Target, a BrnT family toxin from Thiothrix: MRIEYDPRKAASNLKKHKVSFEEVVESLHDPLARVISDPDCEGEERYILIGMSNSRRILLVIYAYRDEDDVIRIISARKATAREATLYA

Starting minibinder, 81 residues: DLFELLERQGATRGGLIAQRYVRRLARRILRAIAPDAARRRMRVSPIGPDTWRLTLFIEYRDGTRRVRRIDVTVEEAAAAQ

Structure prediction before any mutation:
Amino acid sequence: MRIEYDPRKAASNLKKHKVSFEEVVESLHDPLARVISDPDCEGEERYILIGMSNSRRILLVIYAYRDEDDVIRIISARKATAREATLYA
Amino acid sequence: DLFELLERQGATRGGLIAQRYVRRLARRILRAIAPDAARRRMRVSPIGPDTWRLTLFIEYRDGTRRVRRIDVTVEEAAAAQ
């Protein structure tokens, strides 16, 4: 699995949401994570993942696939709210 | 709104492992049914707890366009085999 992101977006996300993209990568490898898509987009395929990090935080991650389909681009991430965390099994 | 999306789609389990599996399957199907297409595109959508919708967009050299939709279930029994 190949994961890419803009370092400037990673820094902004850490400042704004207190979630590093290193922790996000952990949650992307969670086999129990749940996935939701945005169904109305004709352009970029964007997805929402609810997954657990190694520090046991439940994160909400917005990501897309690049042109290669096997490359994932992290767009943004934050800690899931309590309500959103109920989506995680 | 996240919960509005959930009401329409449901959340699919299996994380990126399941998603990558079904995307690879979609690519194989698309190449098999449209080997001579001028352009091939796909979208893989979670539509239930274990179910993905493969939407395959095909453009032929004469400009004809086709869309095919296939629903695929990915279950733990297949992984246990």
């Amino acid at each position: 699995m190949r994961i890419e992101y803009d370092p400037r977006k990673a820094a902004s996300n850490l400042k704004k949401h207190k979630v590093s993209f290193e922790e996000v990568v952990e949650s992307l490898h969670d086999p129990l994570a749940r996935v939701i898509s945005d169904p109305d987009c004709e352009g970029e395929e964007r997805y929402i993942l609810i997954g657990m990090s190694n520090s046991r935080r439940i994160l909400l991650v917005i990501y897309a696939y690049r042109d290669e389909d096997d490359v994932i681009r992290i767009i943004s991430a934050r800690k899931a709210t309590a309500r959103e965390a109920t989506l995680y099994a | 709104d996240l919960f509005e999306l959930l009401e329409r789609q449901g959340a699919t389990r299996g994380g990126l492992i399941a998603q990558r599996y079904v995307r690879r399957l979609a690519r194989r199907i698309l190449r098999a049914i449209a080997p001579d297409a001028a352009r091939r595109r796909m979208r893989v959508s979670p539509i239930g707890p274990d179910t993905w919708r493969l939407t395959l967009f095909i453009e032929y050299r004469d400009g004809t366009r086709r869309v095919r939709r296939i629903d695929v279930t990915v279950e733990e029994a297949a992984a246990a085999q």

The site centers on the target's strand residues R34 to S37. The binder's loop pairs its backbone with target A33 and V35, and its first helix lies against target I36, P39 and the helix bearing R83 and L87. Its second helix covers target M1, L28, Y63 and Y65 and reaches the acidic E45, D69 and D70. All structures and binding effects here are computed, not measured. Each mutant is compared with its parent, the best design so far.

## Mutant 1: F3N, R20Y

The F3N and R20Y changes are predicted to spare affinity for the target. Binder N3 only grazes target R83 and L87, where F3 rested on R83 and E84. Y20 keeps the arginine's contact with target M1 and adds D70. Neither original side chain seems essential here, and the parent stays.

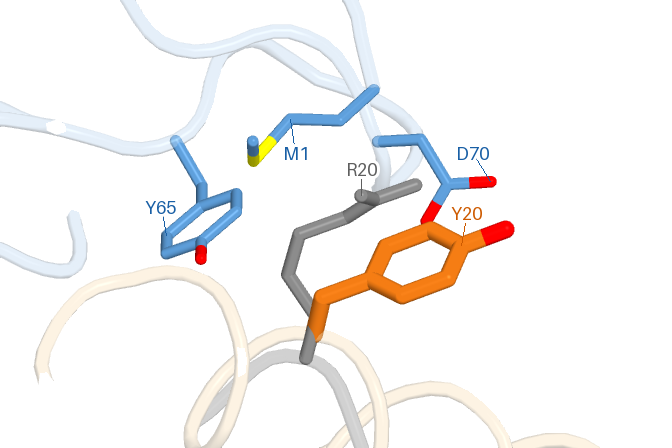
R20Y near target M1, Y65 and D70, with the old side chain gray, the new one orange and the target's residues blue. Each close-up shows one of several predicted models, with close polar atoms joined by dashes; the text counts only contacts that most of the models share.

## Mutant 2: Q19L

With Q19L, the binder is likely on par with the parent. Leucine gives up the glutamine's hydrogen bonds to target Y63 and Y65 and lies against Y47 and Y65. Nonpolar contact with the rings may offset the lost bonds. The change is not kept.

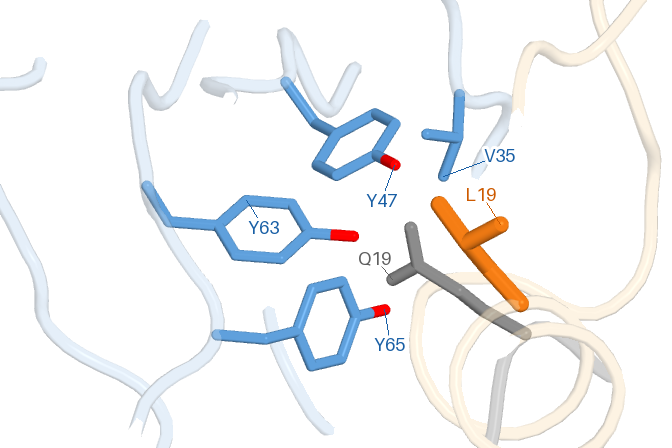
Q19L with target V35, Y47, Y63 and Y65.

## Mutant 3: R23L

In the R23L mutant, the binder's predicted hold on the target is weaker. Leucine still touches target Y65 and D69 but cannot form the arginine's salt bridges to E45 and D69. This acidic patch probably needs a positive partner, and R23 stays.

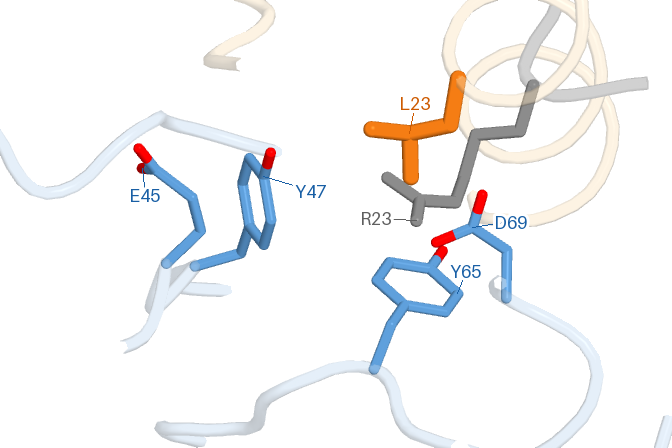
R23L with target E45, Y47, Y65 and D69.

## Mutant 4: F3L, V44I

In this model, F3L and V44I appear to leave the binder worse at binding. L3 still meets target R83 and E84, and I44 keeps the backbone hydrogen bonds to target E45 and Y47. Binder R43 loses its bond to the backbone of target C41, but the contacts otherwise explain little. Both changes are dropped.

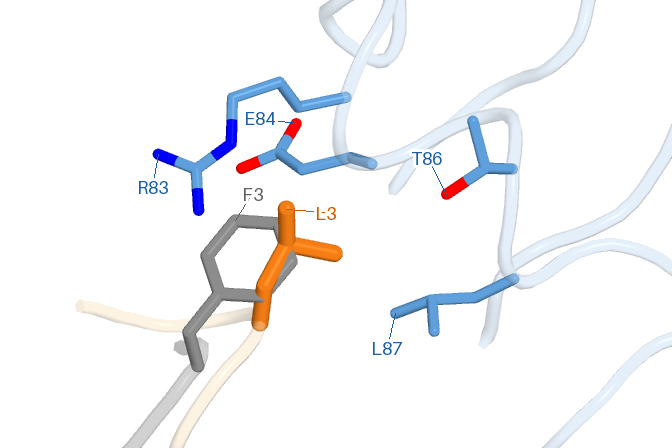
F3L with target R83, E84, T86 and L87.

## Mutant 5: T12A

The T12A mutant is predicted to bind more strongly than the parent. Alanine keeps the backbone hydrogen bond to target V35, which needs no threonine side chain. Elsewhere, binder L5 gains contact with target P39 while R43 and P46 lose contacts, so the reason for the gain is unclear. This mutant becomes the parent.

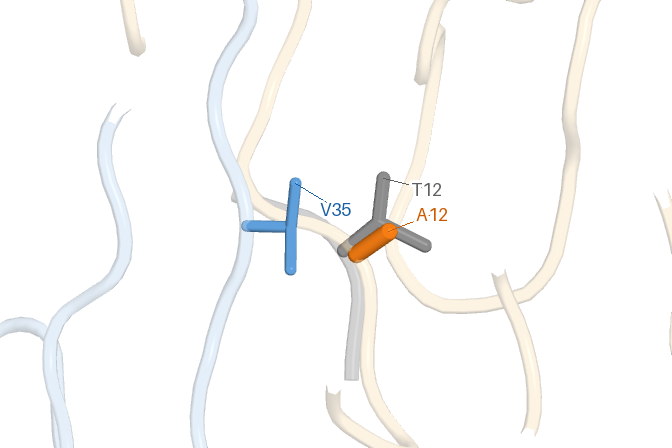
T12A with target V35.

## Mutant 6: A11Y, Q19I

The model estimates that A11Y and Q19I greatly diminish binding. Y11 keeps target R34 and bonds to the backbone of L87, but loses the alanine's contact with I36. I19 trades the hydrogen bonds to target Y63 and Y65 for contact with Y47 and Y65. Leucine made that trade without harm, so the cause may be tyrosine's bulk in the loop or isoleucine's branching in the helix. Neither is kept.

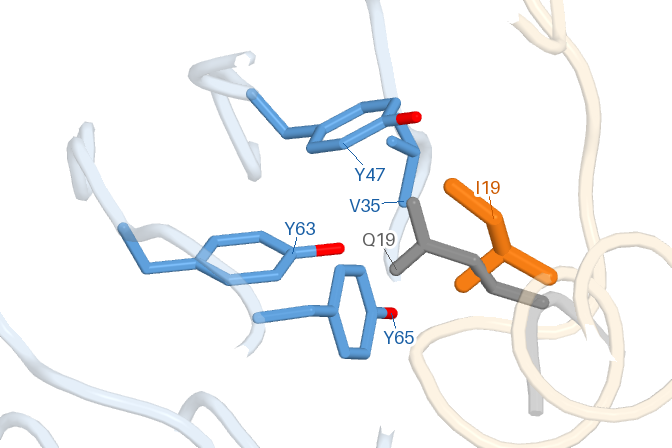
Q19I with target V35, Y47, Y63 and Y65.

## Mutant 7: Q19M, R20W, R23Y

Together, Q19M, R20W and R23Y severely compromise predicted affinity. M19 lies against target Y47, Y63 and Y65 without the glutamine's hydrogen bonds, and W20 adds target D70 to its M1 contact. Y23 reaches target D67 but forfeits this parent's salt bridges to E45 and D70. The lost charge is a plausible cause, given R23L, though no change is isolated. The parent stays.

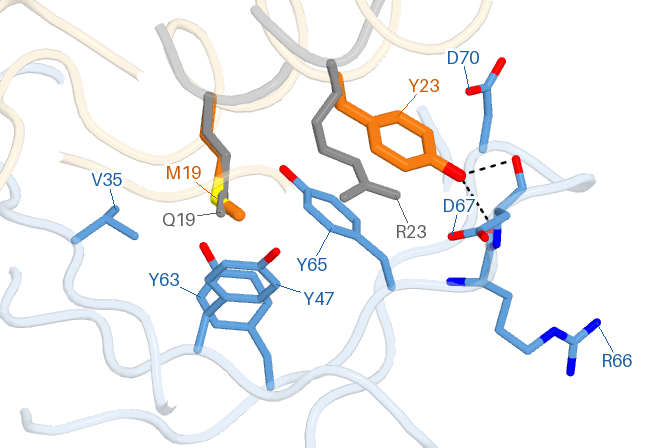
R23Y and Q19M with target V35, Y47, Y63, Y65, R66, D67 and D70.

## Mutant 8: Q19P, V44I

With Q19P and V44I, the design is likely a far poorer binder than the parent. The model cannot place it reliably on the target, so its contacts are unknown. Proline has no backbone NH and may disrupt the binder's second helix, where Q19 bonded to target Y63 and Y65. V44I may contribute too, and both are dropped.

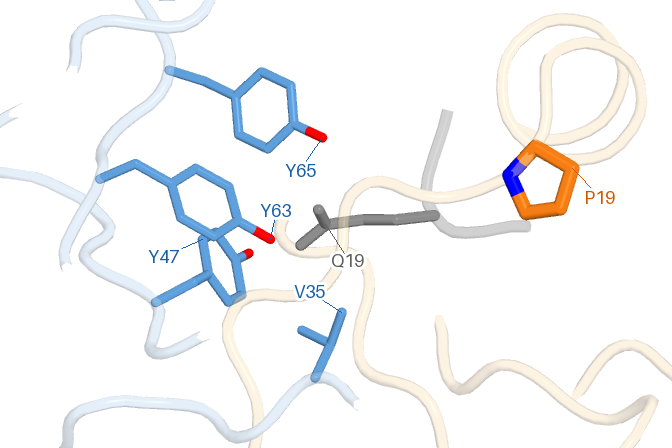
Q19P, laid onto the parent's pose, with target V35, Y47, Y63 and Y65.

## Mutant 9: G15A, M42I, P46A

With G15A, M42I and P46A, the predicted hold is much weaker. Again no dependable complex emerges. In the parent, G15 pairs its backbone with target A33, M42 only brushes target E45, and P46 rests on target I36 and S37. The loop may need a backbone shape that favors glycine, but the three changes cannot be separated. None is kept.

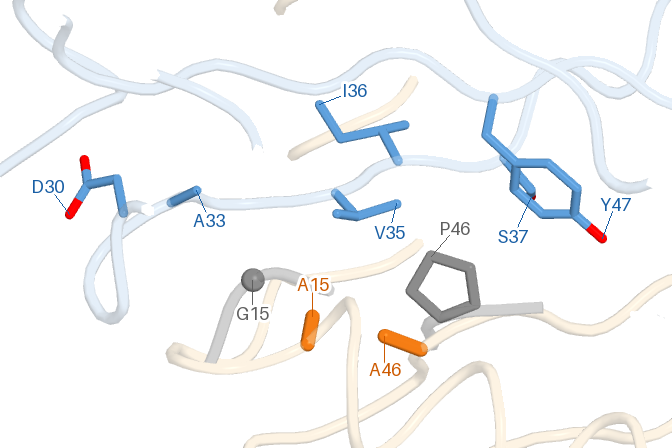
G15A and P46A with target D30, A33, V35, I36, S37 and Y47.

## Mutant 10: E7W, L16I, Q19L

In this model, E7W, L16I and Q19L appear to leave the binder better at binding. E7 had no lasting contact, whereas W7 settles among target R34, V35, I36, I48, L49, I50 and L87, a largely nonpolar surface suited to a broad ring. I16 keeps target M1, L28, Y63 and I72, loses L49 and gains a backbone hydrogen bond to Y65. L19 again swaps hydrogen bonds for contact with target Y47 and Y65.

The pose shifts, and binder F3 moves from target R83 to I36, I48 and I50. W7 is a plausible source of the gain, but it is not tested alone. All three changes carry forward.

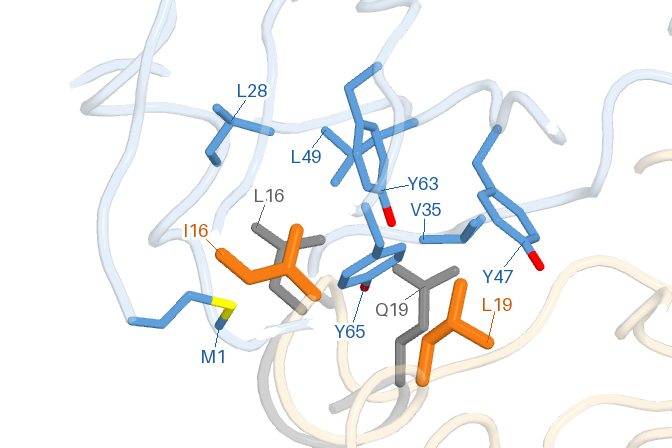
L16I and Q19L with target M1, L28, V35, Y47, L49, Y63 and Y65.

## Mutant 11: L6Y, P46S

The L6Y, P46S mutant is expected to bind more strongly than the parent. L6 had only slight contact with target I36 and P39; Y6 lies against both and hydrogen bonds to target S37 and its backbone. S46 keeps the proline's contact with I36 and also bonds to S37, helped by a backbone NH and a hydroxyl that proline lacks. Both changes appear to satisfy polar groups on this strand, and both carry forward.

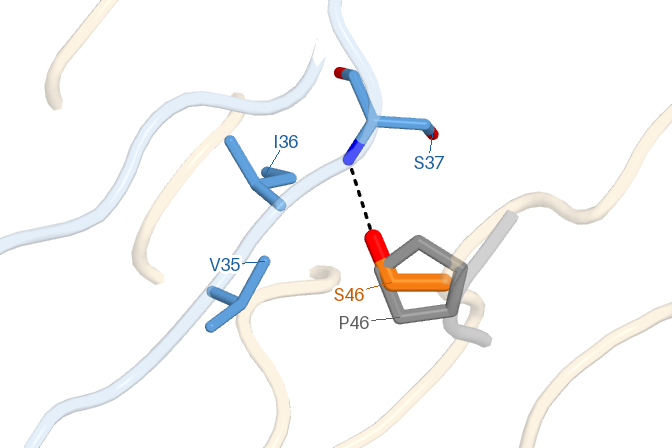
P46S with target V35, I36 and S37.

## Mutant 12: R13Y, R23Y, W52F

The model estimates that R13Y, R23Y and W52F sharply diminish binding. Y13 rests on target R34, which R13 hardly reached. Y23 loses the salt bridges to target E45 and D69 and lies by V35, S37 and Y47. F52 does not maintain the tryptophan's contact with target V35 and Y47. The pose shifts, and binder G15 loses its backbone bond to target A33. Several losses could add up here, and the parent stays.

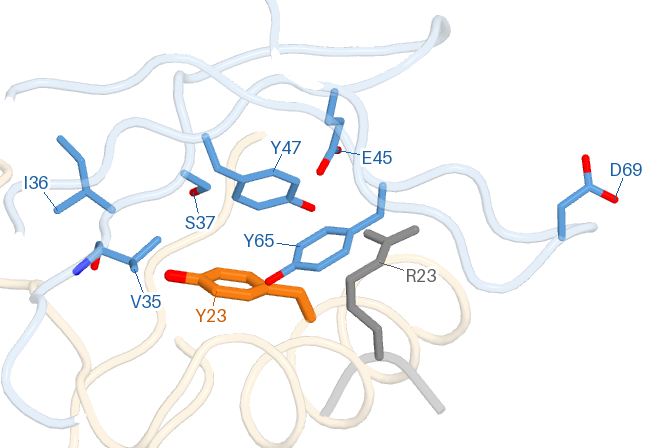
R23Y with target V35, I36, S37, E45, Y47, Y65 and D69.

## Mutant 13: V44W

The V44W change compromises predicted affinity. Tryptophan lies against target Y47 and makes a backbone bond to S37, but the valine's backbone bonds to target E45 and Y47 disappear. Both V44I mutants also fared worse, albeit alongside other changes, so this position may disfavor extra bulk. V44 stays.

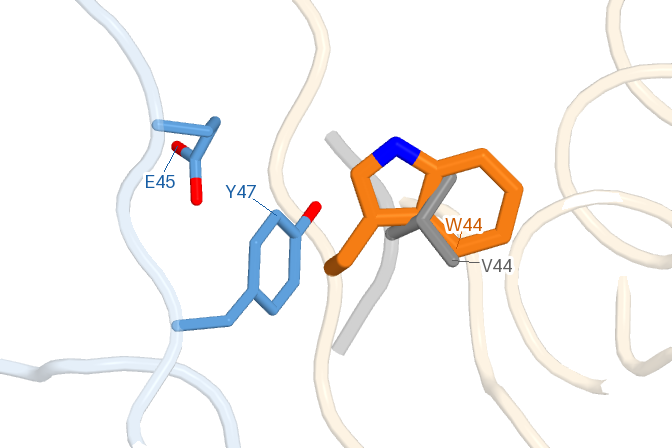
V44W with target E45 and Y47.

## Mutant 14: R23S

With R23S, the design is likely a far poorer binder than the parent. The model finds no trustworthy placement for it. The parent's R23 forms salt bridges with target E45 and D69, bonds to Y47 and lies along Y65. Serine has neither the charge nor the reach, and losing both probably explains the drop. R23 stays.

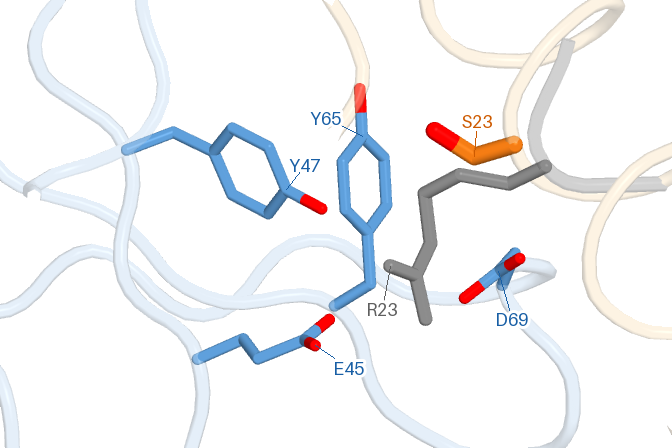
R23S with target E45, Y47, Y65 and D69.

## Mutant 15: L19P

In the L19P mutant, the predicted hold is much weaker. Its position on the target is uncertain, as with Q19P. Proline probably distorts the helix that presents L19 to target Y47 and Y65, and this time no other change is involved. L19 stays.

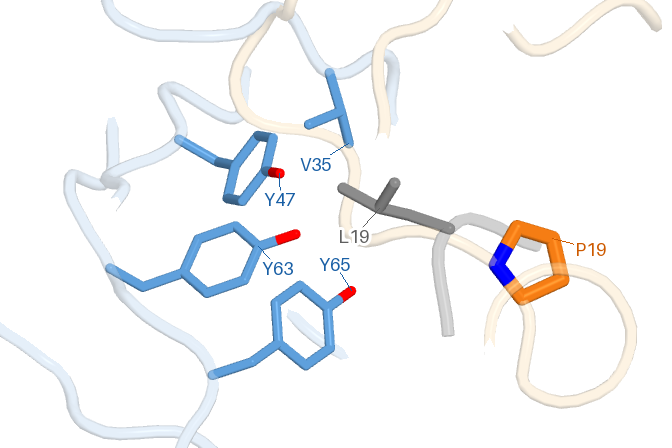
L19P, laid onto the parent's pose, with target V35, Y47, Y63 and Y65.

## Mutant 16: W7L, R20Y

In this model, W7L and R20Y appear to leave the binder worse at binding. L7 makes no sustained contact, giving up the tryptophan's nonpolar patch and its bond to the backbone of target L87. Y20 keeps target M1 but loses the salt bridge to D70 and the bond to D69's backbone. Binder Y6 also loses its bonds to target S37. R20Y was tolerated alongside F3N, which points toward W7L, though this parent makes different contacts. Neither change is kept.

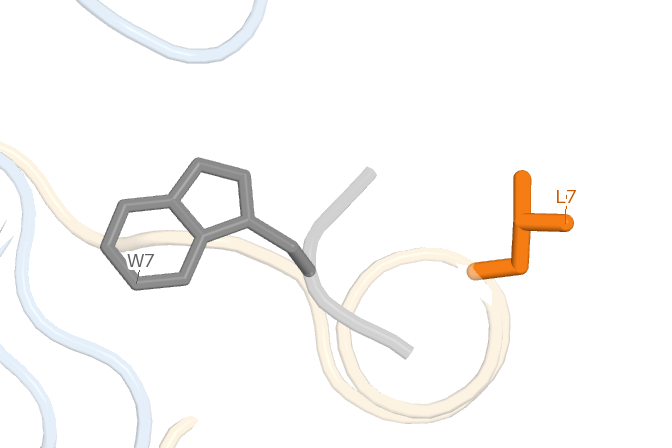
W7L, with the parent laid onto the new pose and no target residue close enough to be drawn.

## What the target wants

The best design overall is mutant 11, which differs from the start by L6Y, E7W, T12A, L16I, Q19L and P46S. It is predicted to bind far better than the starting design, with a confidently modelled interface.

Final sequence: DLFELYWRQGAARGGIIALRYVRRLARRILRAIAPDAARRRMRVSSIGPDTWRLTLFIEYRDGTRRVRRIDVTVEEAAAAQ

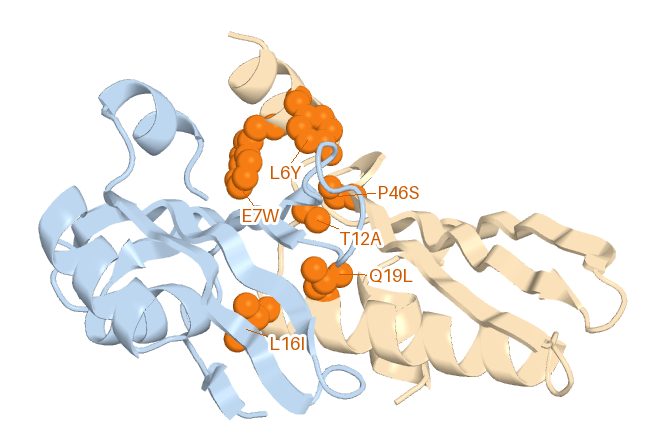
The whole final complex, with the target pale blue, the binder pale orange and the side chains that differ from the start as orange spheres.

The predictions favor a large aromatic at binder position 7, against target I36, I48, I50 and L87, and hydrogen-bonding residues at 6 and 46, facing target S37. They favor small loop residues at 11, 12 and 15, where the binder's backbone pairs with target A33 and V35. In the second helix, an aliphatic residue at 16 covers target M1, L28, Y63 and I72, and leucine or glutamine at 19 suits the target's tyrosines. Apart from T12A, these gains come from combined changes, so individual credit is uncertain.

The clearest preference is for arginine at binder position 23, facing target E45 and D69, with R20, R27 and R31 meeting the neighboring acidic residues. The predictions argue against an uncharged residue at 23, proline at 19 and a bulky side chain at 44.